Mutations in an antibody Fv against a bacterial polymer-forming cytoskeletal protein

The target is the polymer-forming cytoskeletal protein from Comamonas.

Target sequence, which may be one domain of the protein: MSTFEIDFQEQNIRARVPAGSELTGSIAYSTGLLLEGKVSGNLQLNGSLVLLQSGHLDGMVEIHGDAYVLGQMSVEKALIHGVLHIGTGAAVSGFVQARDFQLHAGADVSASLNRLT

Starting antibody Fv, heavy chain (H:) then light chain (L:), each numbered sequentially from its first residue: VH: QVQLQQSGSELVRPGASVKLSCKASGYDFEDYNIHWVKQRPGQGLEWIGTIYPWPDIAYYDEKFKNKATLTVDTSSSTAFMQLSSLTSEDSAVYFCTRNYRYGRVRIDFAYWGQGTLVTVSA VL: QAVVTQESALTTSPGETVTLTCRSSTGAVTDGNGANWVQEKPDHFFTGLIGDTSNRVPGVPARFSGSLIGHKAALTITGAQTEDESVYFCALRYNGVWVFGGGTKLTVL

Predicted structure:
Amino acid sequence: MSTFEIDFQEQNIRARVPAGSELTGSIAYSTGLLLEGKVSGNLQLNGSLVLLQSGHLDGMVEIHGDAYVLGQMSVEKALIHGVLHIGTGAAVSGFVQARDFQLHAGADVSASLNRLT
Amino acid sequence: QVQLQQSGSELVRPGASVKLSCKASGYDFEDYNIHWVKQRPGQGLEWIGTIYPWPDIAYYDEKFKNKATLTVDTSSSTAFMQLSSLTSEDSAVYFCTRNYRYGRVRIDFAYWGQGTLVTVSA
Amino acid sequence: QAVVTQESALTTSPGETVTLTCRSSTGAVTDGNGANWVQEKPDHFFTGLIGDTSNRVPGVPARFSGSLIGHKAALTITGAQTEDESVYFCALRYNGVWVFGGGTKLTVL
Repeated sequence: MSTFEIDFQEQNIRARVPAGSELTGSIAYSTGLLLEGKVSGNLQLNGSLVLLQSGHLDGMVEIHGDAYVLGQMSVEKALIHGVLHIGTGAAVSGFVQARDFQLHAGADVSASLNRLT
Repeated sequence: QVQLQQSGSELVRPGASVKLSCKASGYDFEDYNIHWVKQRPGQGLEWIGTIYPWPDIAYYDEKFKNKATLTVDTSSSTAFMQLSSLTSEDSAVYFCTRNYRYGRVRIDFAYWGQGTLVTVSA
Repeated sequence: QAVVTQESALTTSPGETVTLTCRSSTGAVTDGNGANWVQEKPDHFFTGLIGDTSNRVPGVPARFSGSLIGHKAALTITGAQTEDESVYFCALRYNGVWVFGGGTKLTVL
């Protein structure tokens, strides 16, 4: 598994969807999100995403920050204004745009990854 | 005024476990991380790990992953470190230390507790 | 595992400028290593001085400054005072893991 520390305060992460929770629909947070449970639909964050190993994210996503993906991300489209980090054991599929990408060995990436201009 | 009050010294036998506490006051407990640091007699300092009280997530030096467990009780503003399967190598003074954060500035070892002596009697 | 190395001892005099260094076995120290400096006074009294290479903890006297010099982290005491006689530790971060140096005993004659 990835050995990096996530600085929750620097990444402006102040909201949490705990494991076992499932949210569906149009969901927006004015901060970043720690996602341990499941979110499906339209997600918009005014901050960074931390998607832990137990987390699942499906649908349309816009992140005004970085994204750290250690779990499952299946998107129709994701727009990440910062850097997308994909950790060991993570799975990412769909169409993804980000400022830049950092992929770790053992990540399962079947997504189309496109740098923002 | 930031204060970290650590629990009293411990005399324990090999193979036992001990749980050390670090009671914080003078600030909002969930807004800062806490590091734990080991100092053996005549030795320097070893970083054990860091806990973020919110969201209650800890990170460890690999050497301590199977030795130390970091937890918090936010209702009492207290951090804990449990040390398991004690040996003479675990005899040391253990410190909790809190970061200072200002904008994008990170100062990790800013404020220190007074230390807790653990003696493992063979 | 990275090894962080400090001078074992340094001697200075009141009013002099002294610089303590902190070297990494993995290469040049950069701002990404987030260098911290801490002071240990007798009876295990630890006080943070510097973090993130150069930023002073609130209340730390201005004579203490941090920088990067010659691929090392450095703590400079400008106008050393007798109460500065202490052991000084540096700590460097490597991908979220902290490693402390062995400490420098500063004697102020």

Every structure and every binding outcome below was inferred computationally; nothing was measured.

1. Introduced together into the binder, H:D31E, H:Y52W and H:R101Y gave a predicted affinity that was improved over the starting design, and all three were carried forward. H:31 lies in CDR-H1, H:52 in CDR-H2 and H:101 in CDR-H3. The backbone hydrogen bond from H:31 to target Gln9 survived the change to Glu. H:Tyr52 had hydrogen-bonded to target Glu5 and packed against Glu5, Asp7 and Phe8; H:Trp52 covered Asp7, Phe8 and Gln9 instead. H:Arg101 had formed a salt bridge with target Asp7, whereas H:Tyr101 packed on Gln9 and hydrogen-bonded to its backbone. H:Arg106 also lost its salt bridge with Asp7. The gain may reflect the larger aromatic surface at H:52, but the three mutations were not separated.

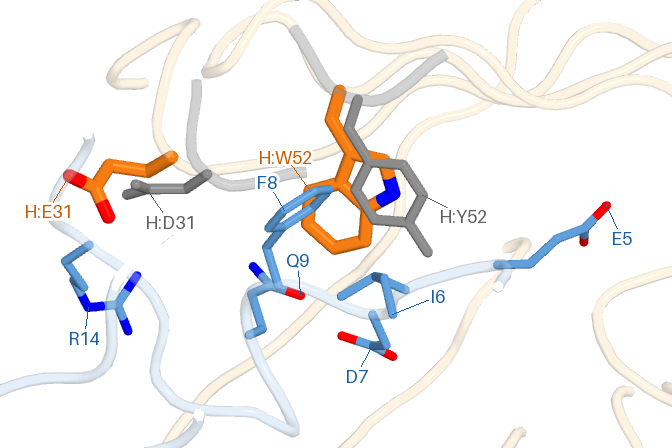
Close-up of H:Y52W and H:D31E, with old side chains in gray, new ones in orange and target residues, including Asp7, Phe8 and Gln9, in blue. Dashes in these pictures mark polar contacts in a single prediction; the text counts only contacts that most of the models share.

2. With H:Y32G in place, the target was predicted to be engaged worse than by the running best, which stayed unchanged. H:Tyr32, in CDR-H1, had made only marginal contact with target Gln9, and so did H:Gly32. The differences were in its neighbors. H:Trp52 gained packing and a hydrogen bond to target Glu5 but gave up its packing on Gln9. H:Glu31 exchanged its backbone hydrogen bond to Gln9 for packing on the same residue, and H:Asn99 lost its hydrogen bond there. The weaker hold on Gln9 probably outweighed the gains at Glu5.

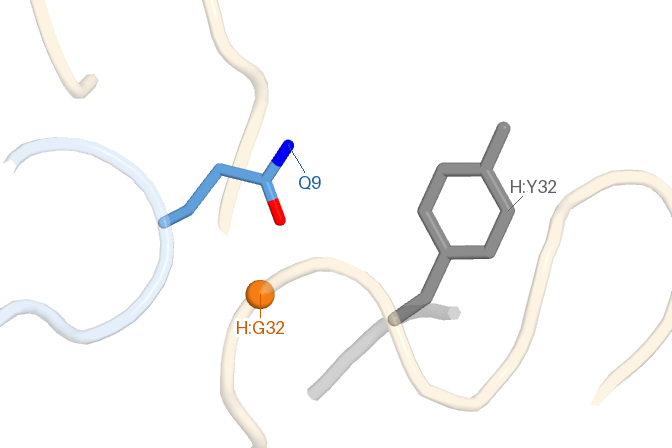
Close-up of H:Y32G beside target Gln9.

3. H:P55D made predicted binding much weaker, and the running best was retained. H:Pro55, in CDR-H2, had packed against target Phe8 and Leu34, two hydrophobic residues. With H:Asp55 the modelling gave no binding pose that could be trusted, so the new contacts are unknown. A likely reason is that a charged side chain is poorly suited to a spot lined by Phe8 and Leu34.

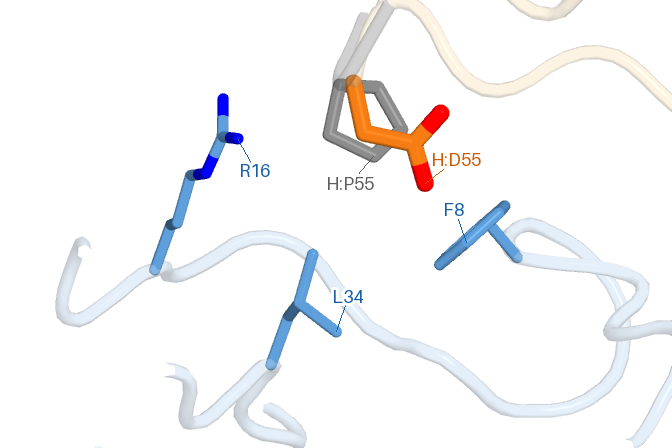
Close-up of H:P55D, with the mutant laid onto the earlier design's pose, near target Phe8, Arg16 and Leu34.

4. Introduced into the binder, H:Y32N gave a predicted affinity that was compromised, and the mutation was dropped. H:Asn32 had no lasting contact with the target, where H:Tyr32 had made a marginal one with Gln9. Nearby, H:Glu31 gained packing on Gln9, H:Trp52 a hydrogen bond to target Glu5, and H:Tyr101 a hydrogen bond to target Asp7. Against that, H:Trp52 no longer packed on Gln9 and H:Asn99 no longer hydrogen-bonded to it. As in the H:Y32G mutant, the lost contacts with Gln9 may have mattered more than those gained.

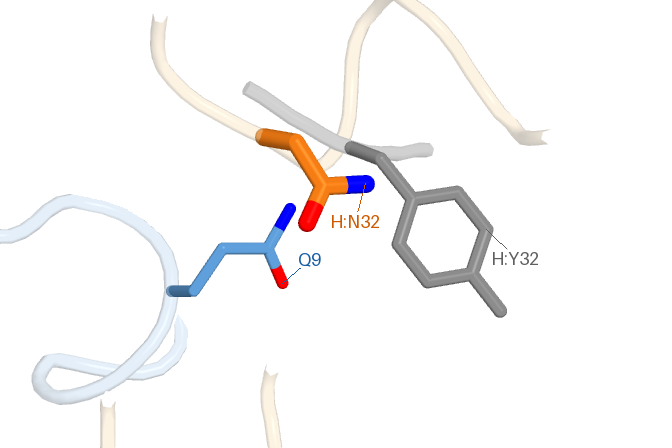
Close-up of H:Y32N beside target Gln9.

5. With H:Y101W in place, the target was predicted to be engaged far worse than by the running best, which was kept. H:Tyr101, in CDR-H3, had packed on target Gln9 while its side chain hydrogen-bonded to the Gln9 backbone. The Trp mutant yielded no reliable pose, so what replaced those contacts cannot be said. Both residues are aromatic, which suggests that the bulkier Trp did not fit where Tyr had.

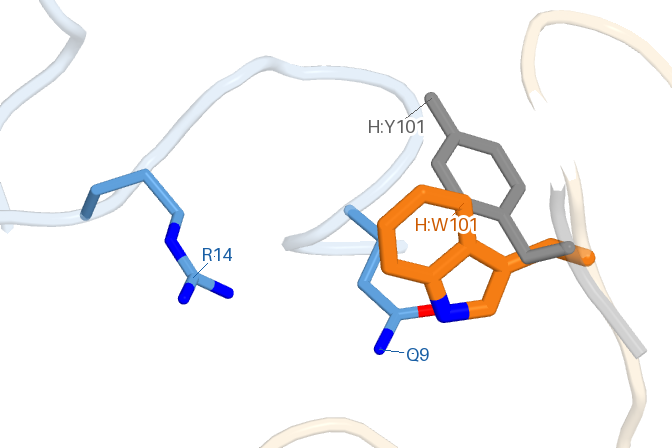
Close-up of H:Y101W near target Gln9 and Arg14.

6. Together, H:Y32W, H:P55S and H:Y59R made predicted binding much weaker, and none was carried forward. Before the change, H:Tyr32 grazed target Gln9, H:Pro55 packed on Phe8 and Leu34, and H:Tyr59, in CDR-H2, packed on Glu5 and hydrogen-bonded to the backbone of Ile6. No dependable pose emerged for the triple mutant. Replacing Pro with the smaller, polar Ser may have cost hydrophobic contact, but the result cannot be assigned to any one of the three.

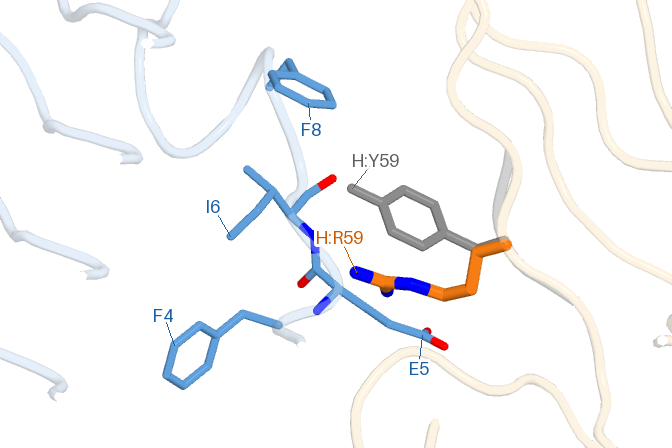
Close-up of H:Y59R, with the mutant laid onto the earlier design's pose, near target Phe4, Glu5, Ile6 and Phe8.

7. Introduced into the binder together, H:W52Y, H:W54F and L:T30V gave a predicted affinity that was severely compromised, so the running best stood. H:Trp52 had covered target Asp7, Phe8 and Gln9. Its CDR-H2 neighbor H:Trp54 had packed along Ile13, Arg14, Ala15 and Arg16. L:Thr30, in CDR-L1, had no steady contact with the target. The mutant's pose was too uncertain to read. Both heavy-chain mutations shrank an aromatic side chain, and the lost surface may be part of the cause. H:Tyr52 had been present in the starting design, so it was not unworkable in every context.

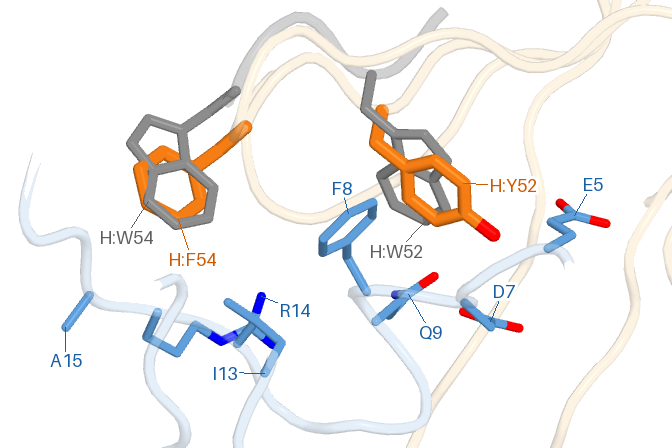
Close-up of H:W54F and H:W52Y, with target residues including Asp7, Phe8, Ile13 and Arg14.

8. With H:Y32R in place, the target was predicted to be engaged worse than by the running best, and Tyr was kept at this position. H:Arg32 made no steady contact of its own. Around it, H:Trp52 gained a hydrogen bond to target Glu5, H:Tyr101 one to Asp7, and H:Arg106 a salt bridge with Glu5. The backbone hydrogen bond from H:Glu31 to Gln9 disappeared, as did the one from H:Asn99. Once more, weaker contact with Gln9 is a plausible reason, even though new polar contacts formed elsewhere.

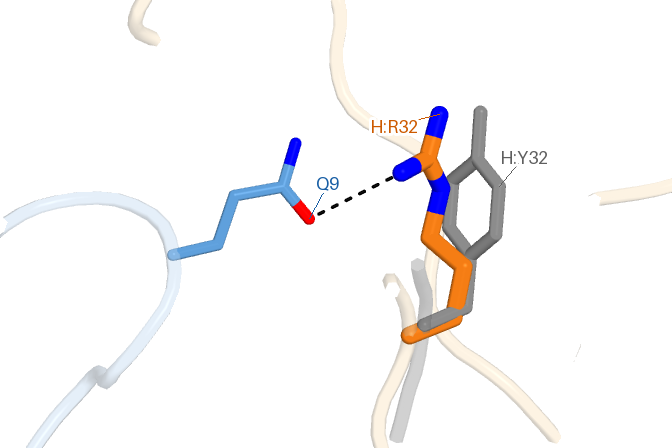
Close-up of H:Y32R beside target Gln9, with the old binder laid onto the new pose.

9. H:W52L made predicted binding much weaker, and the running best did not change. This mutation tested H:52 by itself. H:Trp52 had packed on target Asp7, Phe8 and Gln9; for H:Leu52 no pose was firm enough to interpret. Leu is hydrophobic but smaller and not aromatic, so it probably could not replace the surface that Trp had offered.

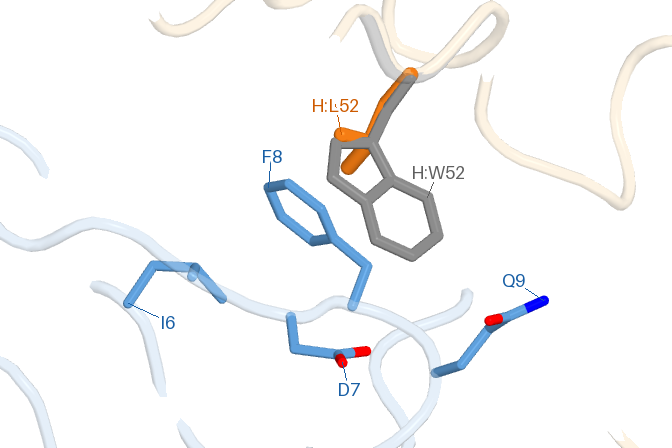
Close-up of H:W52L, with the mutant laid onto the earlier design's pose, near target Ile6, Asp7, Phe8 and Gln9.

10. Introduced into the binder together, H:Y59V, H:R106N and L:G96D gave a predicted affinity that was severely compromised, and all three were discarded. H:Tyr59 had packed on target Glu5 and hydrogen-bonded to the Ile6 backbone, H:Arg106 in CDR-H3 had packed on Glu10, and L:Gly96 in CDR-L3 had come only marginally close to Glu5. The triple mutant had no credible pose. Val cannot make the side-chain hydrogen bond that Tyr59 made, which may have contributed, but the three effects cannot be told apart.

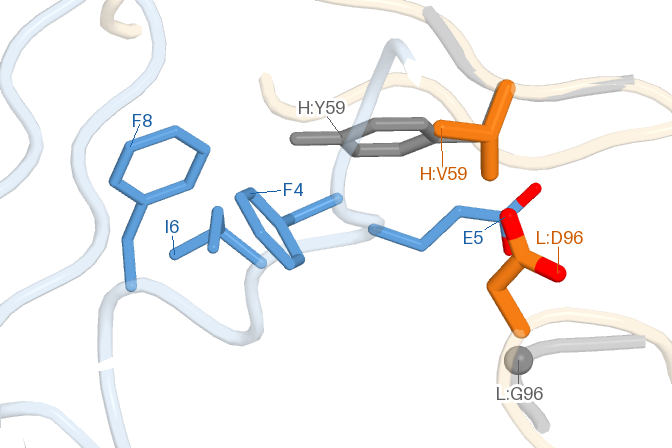
Close-up of H:Y59V and L:G96D, with the mutant laid onto the earlier design's pose, near target Phe4, Glu5, Ile6 and Phe8.

11. With H:N99V in place, the target was predicted to be engaged far worse than by the running best, which was retained. H:Asn99, in CDR-H3, had hydrogen-bonded to target Gln9. The Val mutant gave no pose worth interpreting. Val's side chain is nonpolar and cannot form such a bond, which is the likeliest explanation.

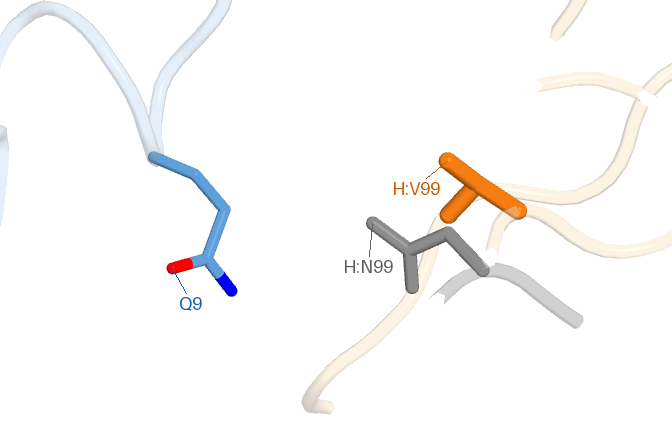
Close-up of H:N99V beside target Gln9.

12. H:R106K made predicted binding stronger, and the mutant became the running best. H:Arg106 had only packed against target Glu10, whereas H:Lys106 formed salt bridges with both Asp7 and Glu10. Elsewhere, H:Glu31 gained a salt bridge with target Arg14, and H:Tyr101 added packing on Glu10. The positive charge was the same before and after, so the improvement probably came from how the shorter Lys side chain met the two acidic residues.

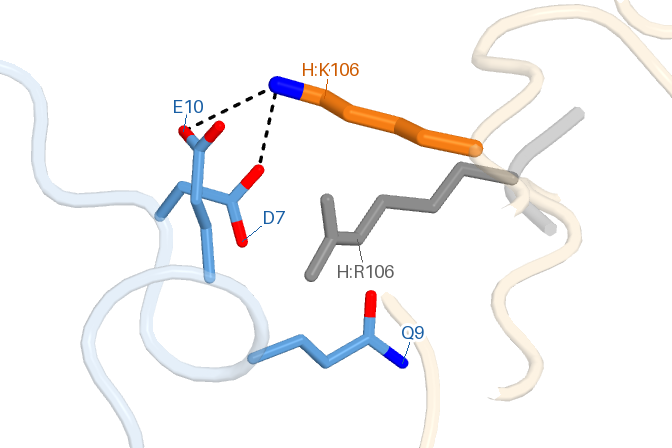
Close-up of H:R106K near target Asp7, Gln9 and Glu10.

13. Introduced into the binder again, now alongside H:Lys106, H:Y32G gave a predicted affinity that was improved, and the mutation was carried forward. H:Gly32, like H:Tyr32, made only marginal contact with target Gln9. The one listed change was a loss, that of the backbone hydrogen bond from H:Glu31 to Gln9, so the contacts do not explain the gain. The same mutation had been predicted to weaken binding when H:106 was Arg, which suggests that its effect depends on the surrounding residues.

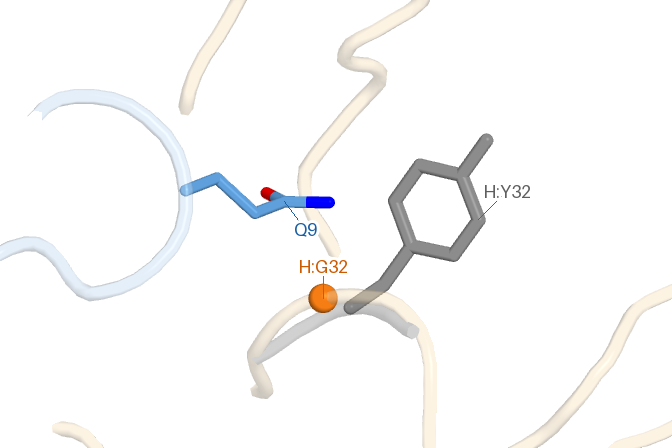
Close-up of H:Y32G beside target Gln9.

14. With H:I57L, H:Y59M and H:N99D in place, the target was predicted to be engaged worse than by the running best, and none was kept. H:Ile57, in CDR-H2, had packed on target Phe8; H:Tyr59 had packed on Glu5 and Ile6 and hydrogen-bonded to the Ile6 backbone; H:Asn99 had hydrogen-bonded to Gln9. The mutant was modelled in a different pose, with H:Leu57 on target Phe101 and Leu103, H:Met59 on Ala107, and H:Asp99 without steady contact. The original set of contacts was evidently not held, but which mutation displaced it is unknown.

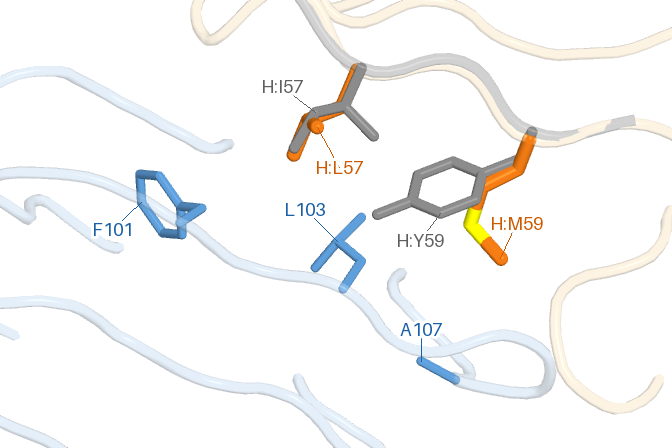
Close-up of H:Y59M and H:I57L near target Phe101, Leu103 and Ala107, with the old binder laid onto the new pose.

15. H:P55F made predicted binding much weaker, and Pro stayed. H:Pro55 had packed on target Phe8 and Leu34, and the Phe mutant gave no pose that could be relied on. Phe is hydrophobic too, so polarity cannot be the problem here; its greater bulk may be.

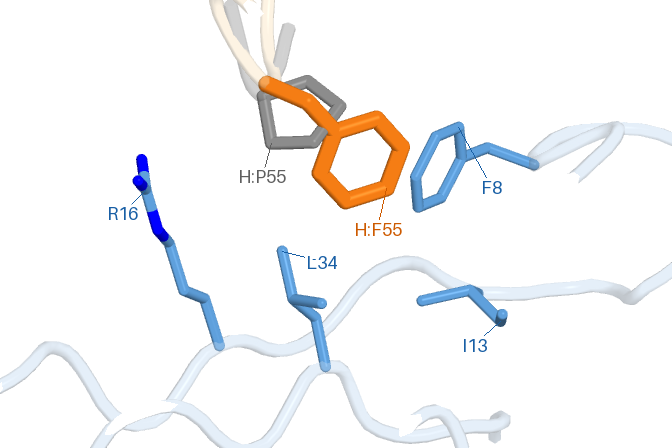
Close-up of H:P55F, with the mutant laid onto the earlier design's pose, near target Phe8, Ile13, Arg16 and Leu34.

The overall best was therefore the mutant from the thirteenth trial, which carries H:D31E, H:Y32G, H:Y52W, H:R101Y and H:R106K. It was predicted to bind far better than the starting design, with a confidently modelled interface.

Final design, heavy chain then light chain: VH: QVQLQQSGSELVRPGASVKLSCKASGYDFEEGNIHWVKQRPGQGLEWIGTIWPWPDIAYYDEKFKNKATLTVDTSSSTAFMQLSSLTSEDSAVYFCTRNYYYGRVKIDFAYWGQGTLVTVSA VL: QAVVTQESALTTSPGETVTLTCRSSTGAVTDGNGANWVQEKPDHFFTGLIGDTSNRVPGVPARFSGSLIGHKAALTITGAQTEDESVYFCALRYNGVWVFGGGTKLTVL

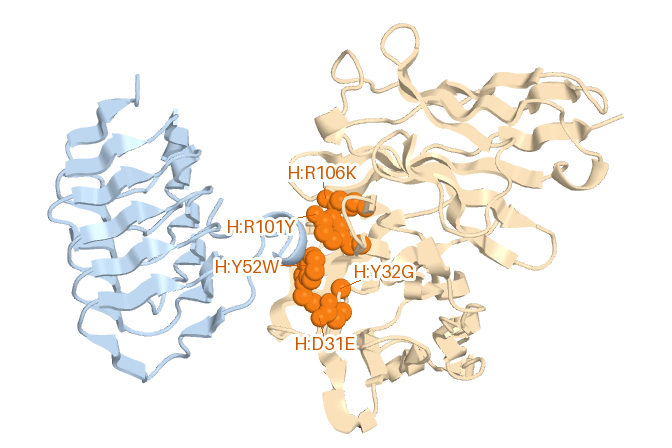
The whole final complex, with the target in pale blue, the binder in pale orange and the side chains that differ from the start as orange spheres.

What this target wants from a binder, as far as the predictions go, is a heavy chain that combines hydrophobic, polar and charged contacts around target residues 5 to 16 and Leu34. At H:52 they favor a large aromatic side chain over target Phe8: Trp arrived in a successful combination, and Leu alone was strongly disfavored. H:55 favors a compact, nonpolar Pro against Phe8 and Leu34; Asp and Phe each failed there alone. H:99 needs a side chain that can hydrogen-bond to Gln9, so Asn is favored and Val is to be avoided. At H:101, Tyr is favored over the bulkier Trp. H:106 favors a positive charge facing Asp7 and Glu10, with Lys predicted better than Arg.

Other lessons are less certain. H:Trp54, H:Ile57 and H:Tyr59 all contact the target in the final model, and keeping them looks prudent, but they were changed only in combinations. H:Glu31 pairs with target Arg14, though it too arrived alongside other mutations. At H:32, Gly was favored only once H:106 was Lys, while Asn and Arg were tested alone only with Arg there. A mutation predicted to fail in one background may therefore merit another trial after its neighbors change.